Shaping a Minibinder for a Bacterial Rhodanese Domain

A phenylalanine, with an arginine beside it, marks the site of interest on our target, a bacterial rhodanese domain-containing protein. Every structure and every verdict on binding here comes from computation rather than experiment.

Target sequence: MGLRDLLMNHGMAEGGLELPDVLNILAKGGVLVDVRTPREYEAGHAPGSRLVSPKELIADPFTAVYGDDPLAEPDPQFVLVCDTGFRSGHLVDRVREKGYTCDFLASGLRAWRAGGEILIPGPPRGR

Starting binder, 63 residues: QRGLPGLDDPELFESLVRAARRFRREVGDETAREDMRAIFELEISPEDAERLVEEVFRRARAA

That phenylalanine is target F86, and at the outset binder F23, D35 and I39 lie against it. Binder L12 and L16 meet the target's N-terminal helix. Each variant below makes its swaps in the binder, starting from the best design so far, and is judged against that design.

1. In plain terms, do D35Q and I39T help or harm predicted binding? Result: They harm it greatly, and both are dropped. In helix 2, binder D35 forms a salt bridge with target R87, while binder I39 rests on target F86 and H90. The variant has no reliable pose. Losing the charge, the hydrophobic surface or both could be responsible.

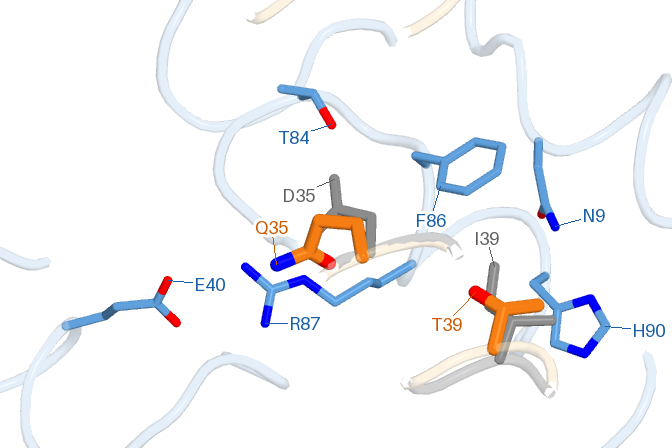
D35Q and I39T, overlaid on the earlier pose near target F86, R87 and H90, with old side chains gray, new ones orange and target residues blue. These views use one predicted model apiece and draw its polar contacts as dashes; some don't hold up in repeat predictions, and the text doesn't count them.

2. Does L42F weaken or strengthen modelled binding? Result: It strengthens it, and is kept. The leucine in binder helix 2 touches target H90 and L91, whereas phenylalanine reaches target L6, P54, I58 and L91. The larger ring probably spans this hydrophobic patch between helices more fully.

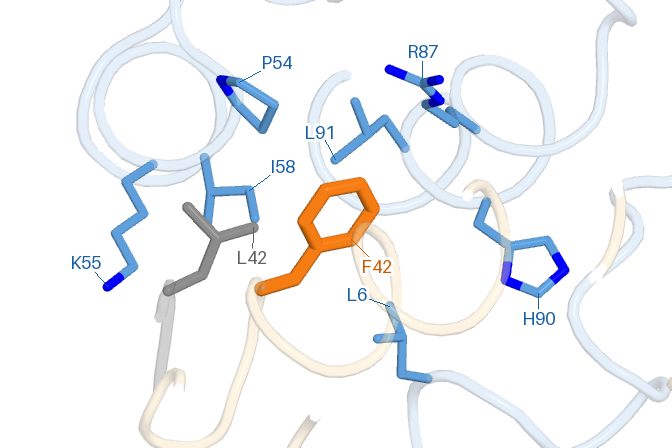
L42F among target L6, P54, I58, H90 and L91.

3. Is complex formation predicted to be favoured or disfavoured by S15H and A19L? Result: Strongly favoured, and both carry forward. Neither original helix 1 residue has a lasting target contact. Binder H15 now hydrogen-bonds to the backbone of target L7 and leans on target M8, while binder L19 only grazes target L7 and H90. Binder E11 gains a salt bridge to target R4, and binder E11 and L12 both meet target M8. A closer fit to the target's N-terminal helix may explain the gain, though neither swap is tested alone.

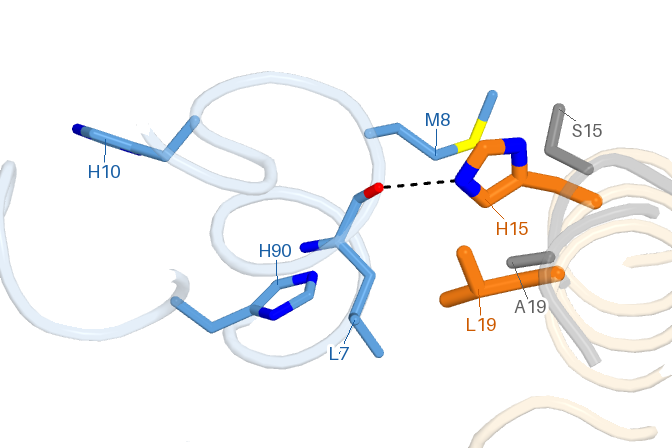
S15H and A19L beside target L7, M8, H10 and H90.

4. Do D29E and F42L help or harm computed binding? Result: They harm it, and neither stays. Binder position 29 makes no stable contact with either side chain. Leucine at 42 keeps target L6 and P54 but loses R87 and L91. Elsewhere, binder M36 comes onto target F86 as binder E26 and V27 leave it. Given variant 2, losing the ring is the likelier cause.

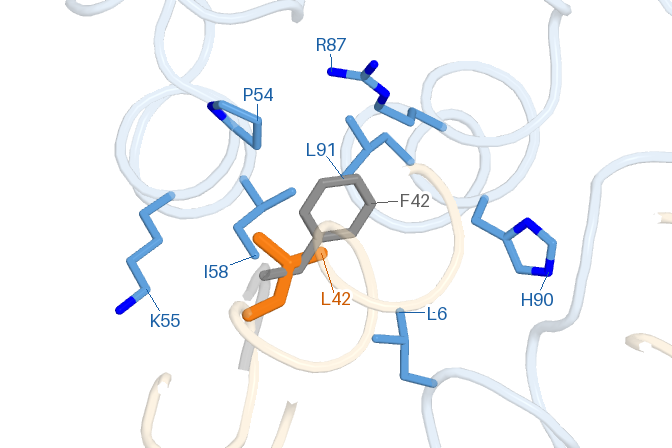
F42L among target L6, P54, R87 and L91.

5. Do E43V and A62Q weaken or strengthen predicted binding? Result: They strengthen it, and both join the best design so far. Valine in binder helix 2 gives up glutamate's salt bridge to target R94 but still lies against target G2, L3 and L6. Binder loop position 62 has no regular partner before or after. A nonpolar side chain may suit those target leucines better, although the swaps are not separated.

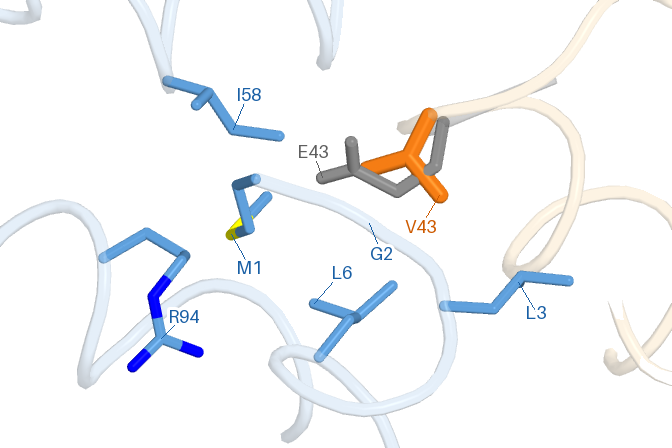
E43V near target G2, L3, L6 and R94.

6. Is the modelled complex favoured or disfavoured by D35Y? Result: Strongly disfavoured, so aspartate stays. Binder D35 hydrogen-bonds to target T84, sits against target F86 and R87, and pairs with that arginine's charge. With tyrosine, no dependable arrangement emerges. This lone swap suggests that a bulky, neutral ring cannot stand in for the small acid.

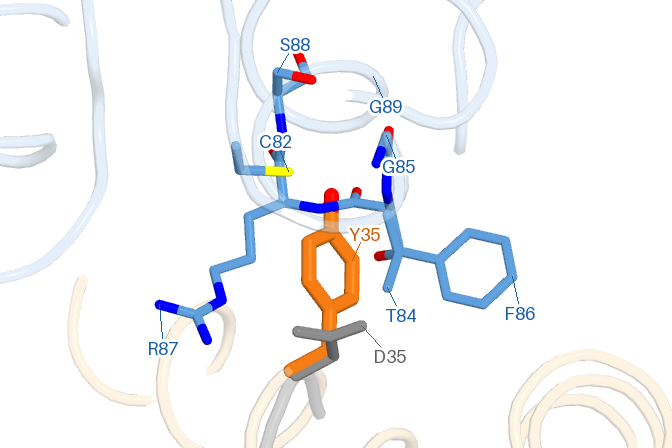
D35Y, overlaid on the earlier pose beside target T84, F86 and R87.

7. Does L12A help or harm expected binding? Result: It harms it, and leucine remains. From helix 1, binder L12 covers target L3, R4 and M8, while alanine merely brushes R4. Neighbouring binder E11 also loses its salt bridge to target R4 and its contact with target M8. The leucine seems both to supply surface and to steady its neighbour.

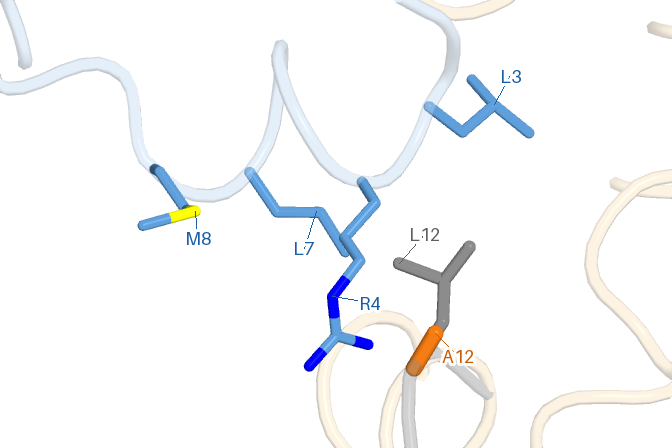
L12A facing target L3, R4, L7 and M8.

8. Do D9R and L16F weaken or strengthen computed binding? Result: They weaken it sharply, and are discarded. Binder loop residue D9 forms a salt bridge with target R4, and binder L16 in helix 1 touches target L7. The variant cannot be placed with confidence. Arginine may repel target R4, or phenylalanine may crowd target L7.

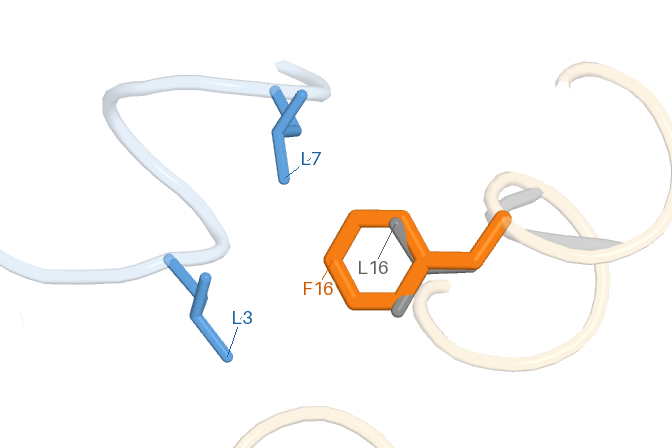
L16F, overlaid on the earlier pose near target L3 and L7.

9. Is predicted complex formation favoured or disfavoured by F42L and V43E? Result: Disfavoured, so binder F42 and V43 stay. Leucine touches target I58 and L91 but lacks the ring's contacts with target L6, P54 and R87. Glutamate restores the salt bridge to target R94 and hydrogen-bonds to target H90, yet binder H15 loses its backbone hydrogen bond, and binder I39 and F40 shed some packing. The added polar contacts apparently cannot repay these losses.

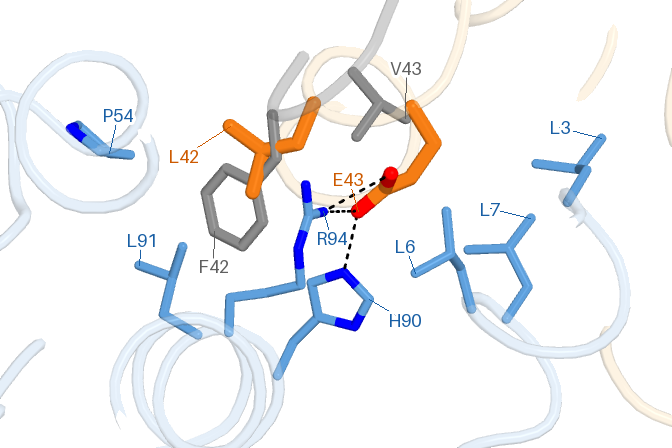
F42L and V43E near target L6, P54, H90, L91 and R94.

10. Do E41R and V43M help or harm modelled binding? Result: They harm it, and neither is kept. Binder position 41 in helix 2 only skims target K55 either way. Methionine keeps valine's partners and adds target M1, but binder F40 slips off target L3. The longer side chain may disturb nearby packing, or arginine may be unwelcome near a lysine.

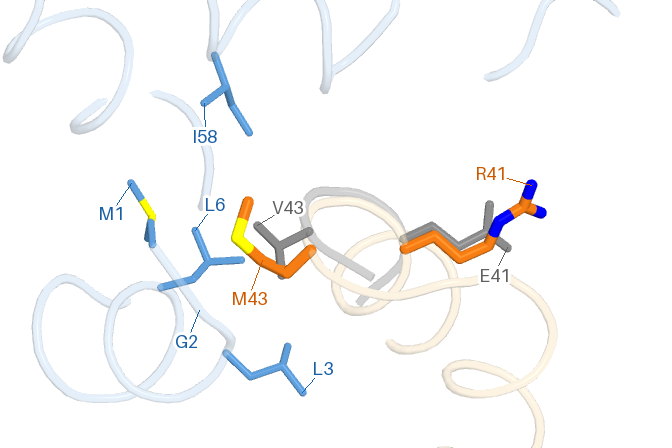
E41R and V43M with target M1, G2, L3 and L6.

11. Does G6S weaken or strengthen predicted binding? Result: Neither; it is about steady, and glycine stays. This binder loop residue hardly reaches target L3, and serine finds no lasting contact, so there is probably little at stake.

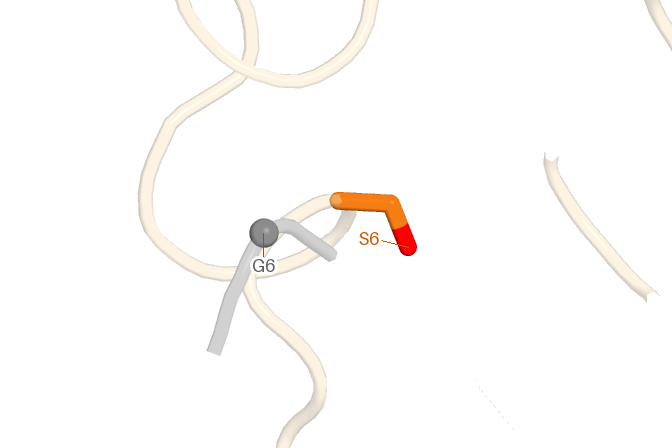
G6S, with the old binder overlaid on the new pose and no target residue close enough to draw.

12. Is the computed complex favoured or disfavoured by I39D and L52D? Result: Heavily disfavoured, and both are dropped. Binder I39 nestles among target L7, F86, R87 and H90, while binder L52 in helix 3 just brushes target L3. No trustworthy pose remains. Burying a charge at 39 is probably costly, and one at 52 might unsettle the binder's own fold.

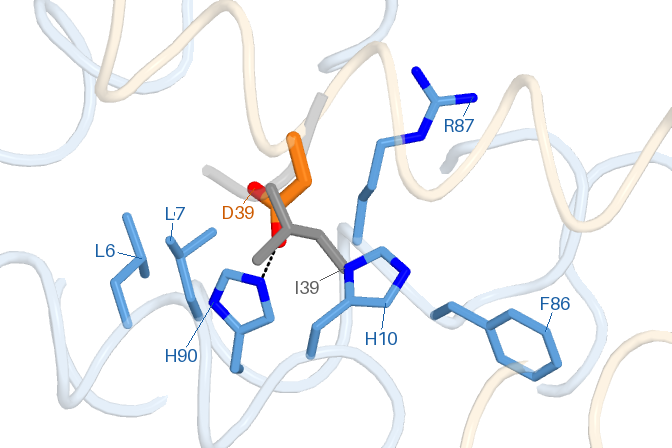
I39D among target L7, F86, R87 and H90.

13. Do I39H and I44V help or harm expected binding? Result: They harm it greatly, so both isoleucines stay. Binder I39 fills the niche beside target F86, and binder loop residue I44 rests on target L3. The variant's placement is uncertain. Histidine, like threonine and aspartate, is more polar than isoleucine, suggesting that position 39 prefers a hydrophobic side chain, though each comes with another swap.

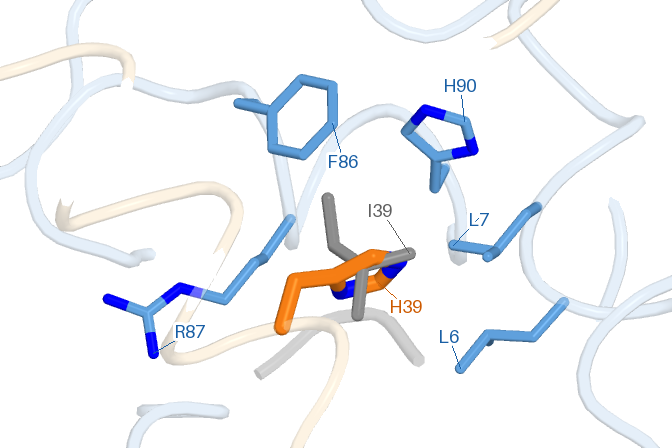
I39H beside target L7, F86, R87 and H90.

14. Do V27I and D35E weaken or strengthen modelled binding? Result: They weaken it sharply, and are set aside. In binder helix 1, isoleucine keeps valine's contacts with target T84 and F86 but loses target R110. Glutamate preserves the hydrogen bond to target T84 and the salt bridge to target R87, but leaves target F86. These modest changes hardly explain so large a drop; perhaps this corner has little room for extra length.

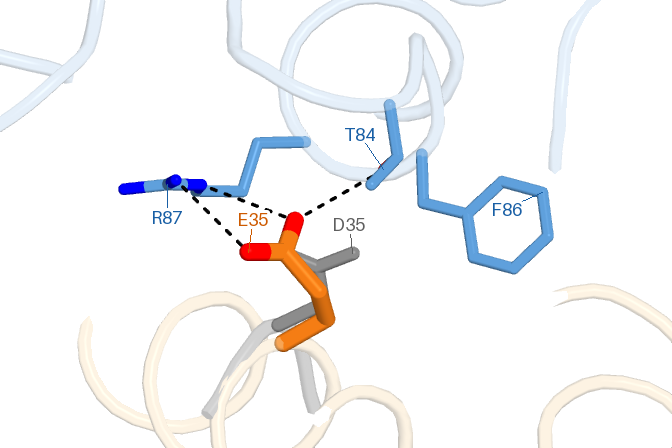
D35E beside target T84, F86 and R87.

15. Is complex formation expected to be favoured or disfavoured by G6R and V27H? Result: Strongly disfavoured, and neither carries forward. Arginine loses glycine's faint touch on target L3 and finds no stable partner. Histidine retains target T84 but loses F86 and R110. Since binder position 6 tolerates serine, suspicion falls on 27, although arginine could carry its own cost.

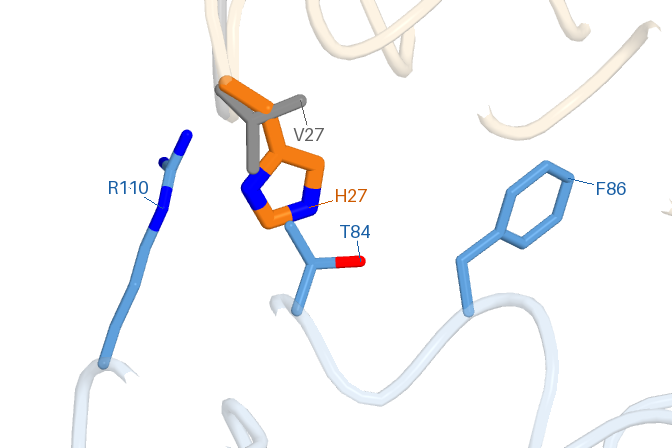
V27H facing target T84, F86 and R110.

16. Do E11F and H15M help or harm predicted binding? Result: They harm it greatly, and are discarded. Binder E11 pairs with target R4, binder H15 hydrogen-bonds to the backbone of target L7, and both flank target M8. The variant has no convincing pose. Neither new side chain can reproduce those polar links, which may explain the loss.

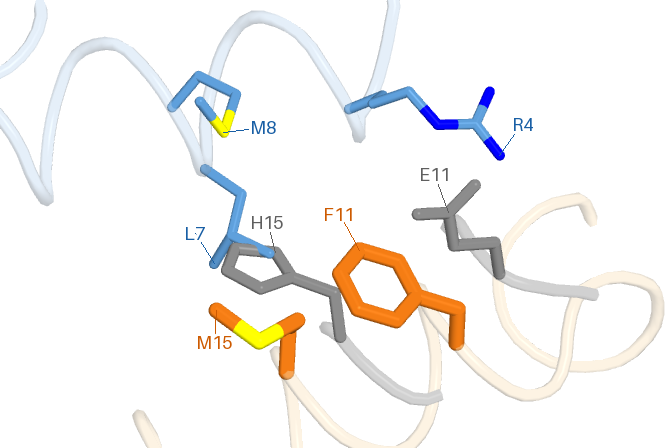
E11F and H15M near target R4, L7 and M8.

17. Do V27F and F40Y weaken or strengthen computed binding? Result: They weaken it severely, and neither stays. Binder V27 fits against target T84, F86 and R110, while binder F40 in helix 2 lies on target L3 and L7. The variant cannot be positioned reliably. A ring may be too large at 27, or tyrosine's hydroxyl may sit poorly against the leucines.

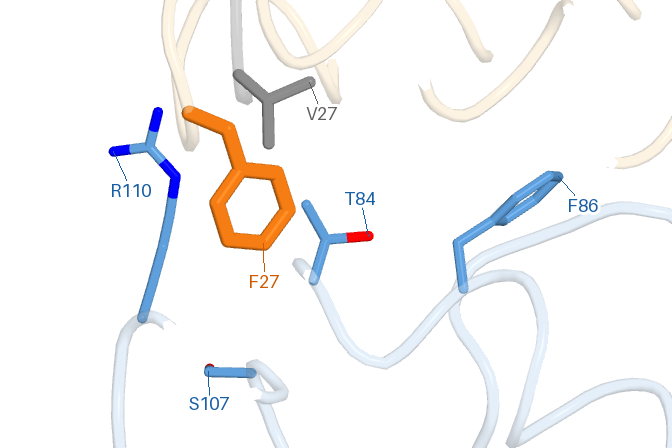
V27F near target T84, F86, S107 and R110.

The overall best is variant 5, carrying S15H, A19L, L42F, E43V and A62Q. It is predicted to bind far better than the starting design, with a confidently modelled interface.

Final binder: QRGLPGLDDPELFEHLVRLARRFRREVGDETAREDMRAIFEFVISPEDAERLVEEVFRRARQA

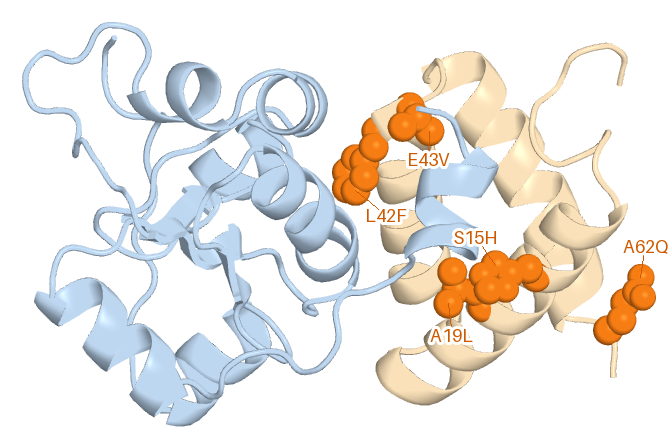
The final complex, with the target pale blue, the binder pale orange and side chains that differ from the start as orange spheres.

What does this target want from a binder? Around target T84, F86 and R87, the predictions favour a short acid at binder position 35, a compact valine at 27 and a hydrophobic isoleucine at 39. They prefer phenylalanine to leucine at binder position 42, between target L6, P54 and L91.

Along the target's N-terminal helix, they favour nonpolar packing from binder L12, L16, F40, V43 and I44, a backbone hydrogen bond from binder H15 (introduced with L19), and acids at binder positions 9 and 11 facing target R4. The evidence is cleanest at 12, 35 and 42, where swaps are tested alone. The predictions argue against shrinking 12 or 42 and enlarging 35, and, less certainly, against extra bulk at 27, polarity at 39, or giving up the polar links at 9, 11 and 15.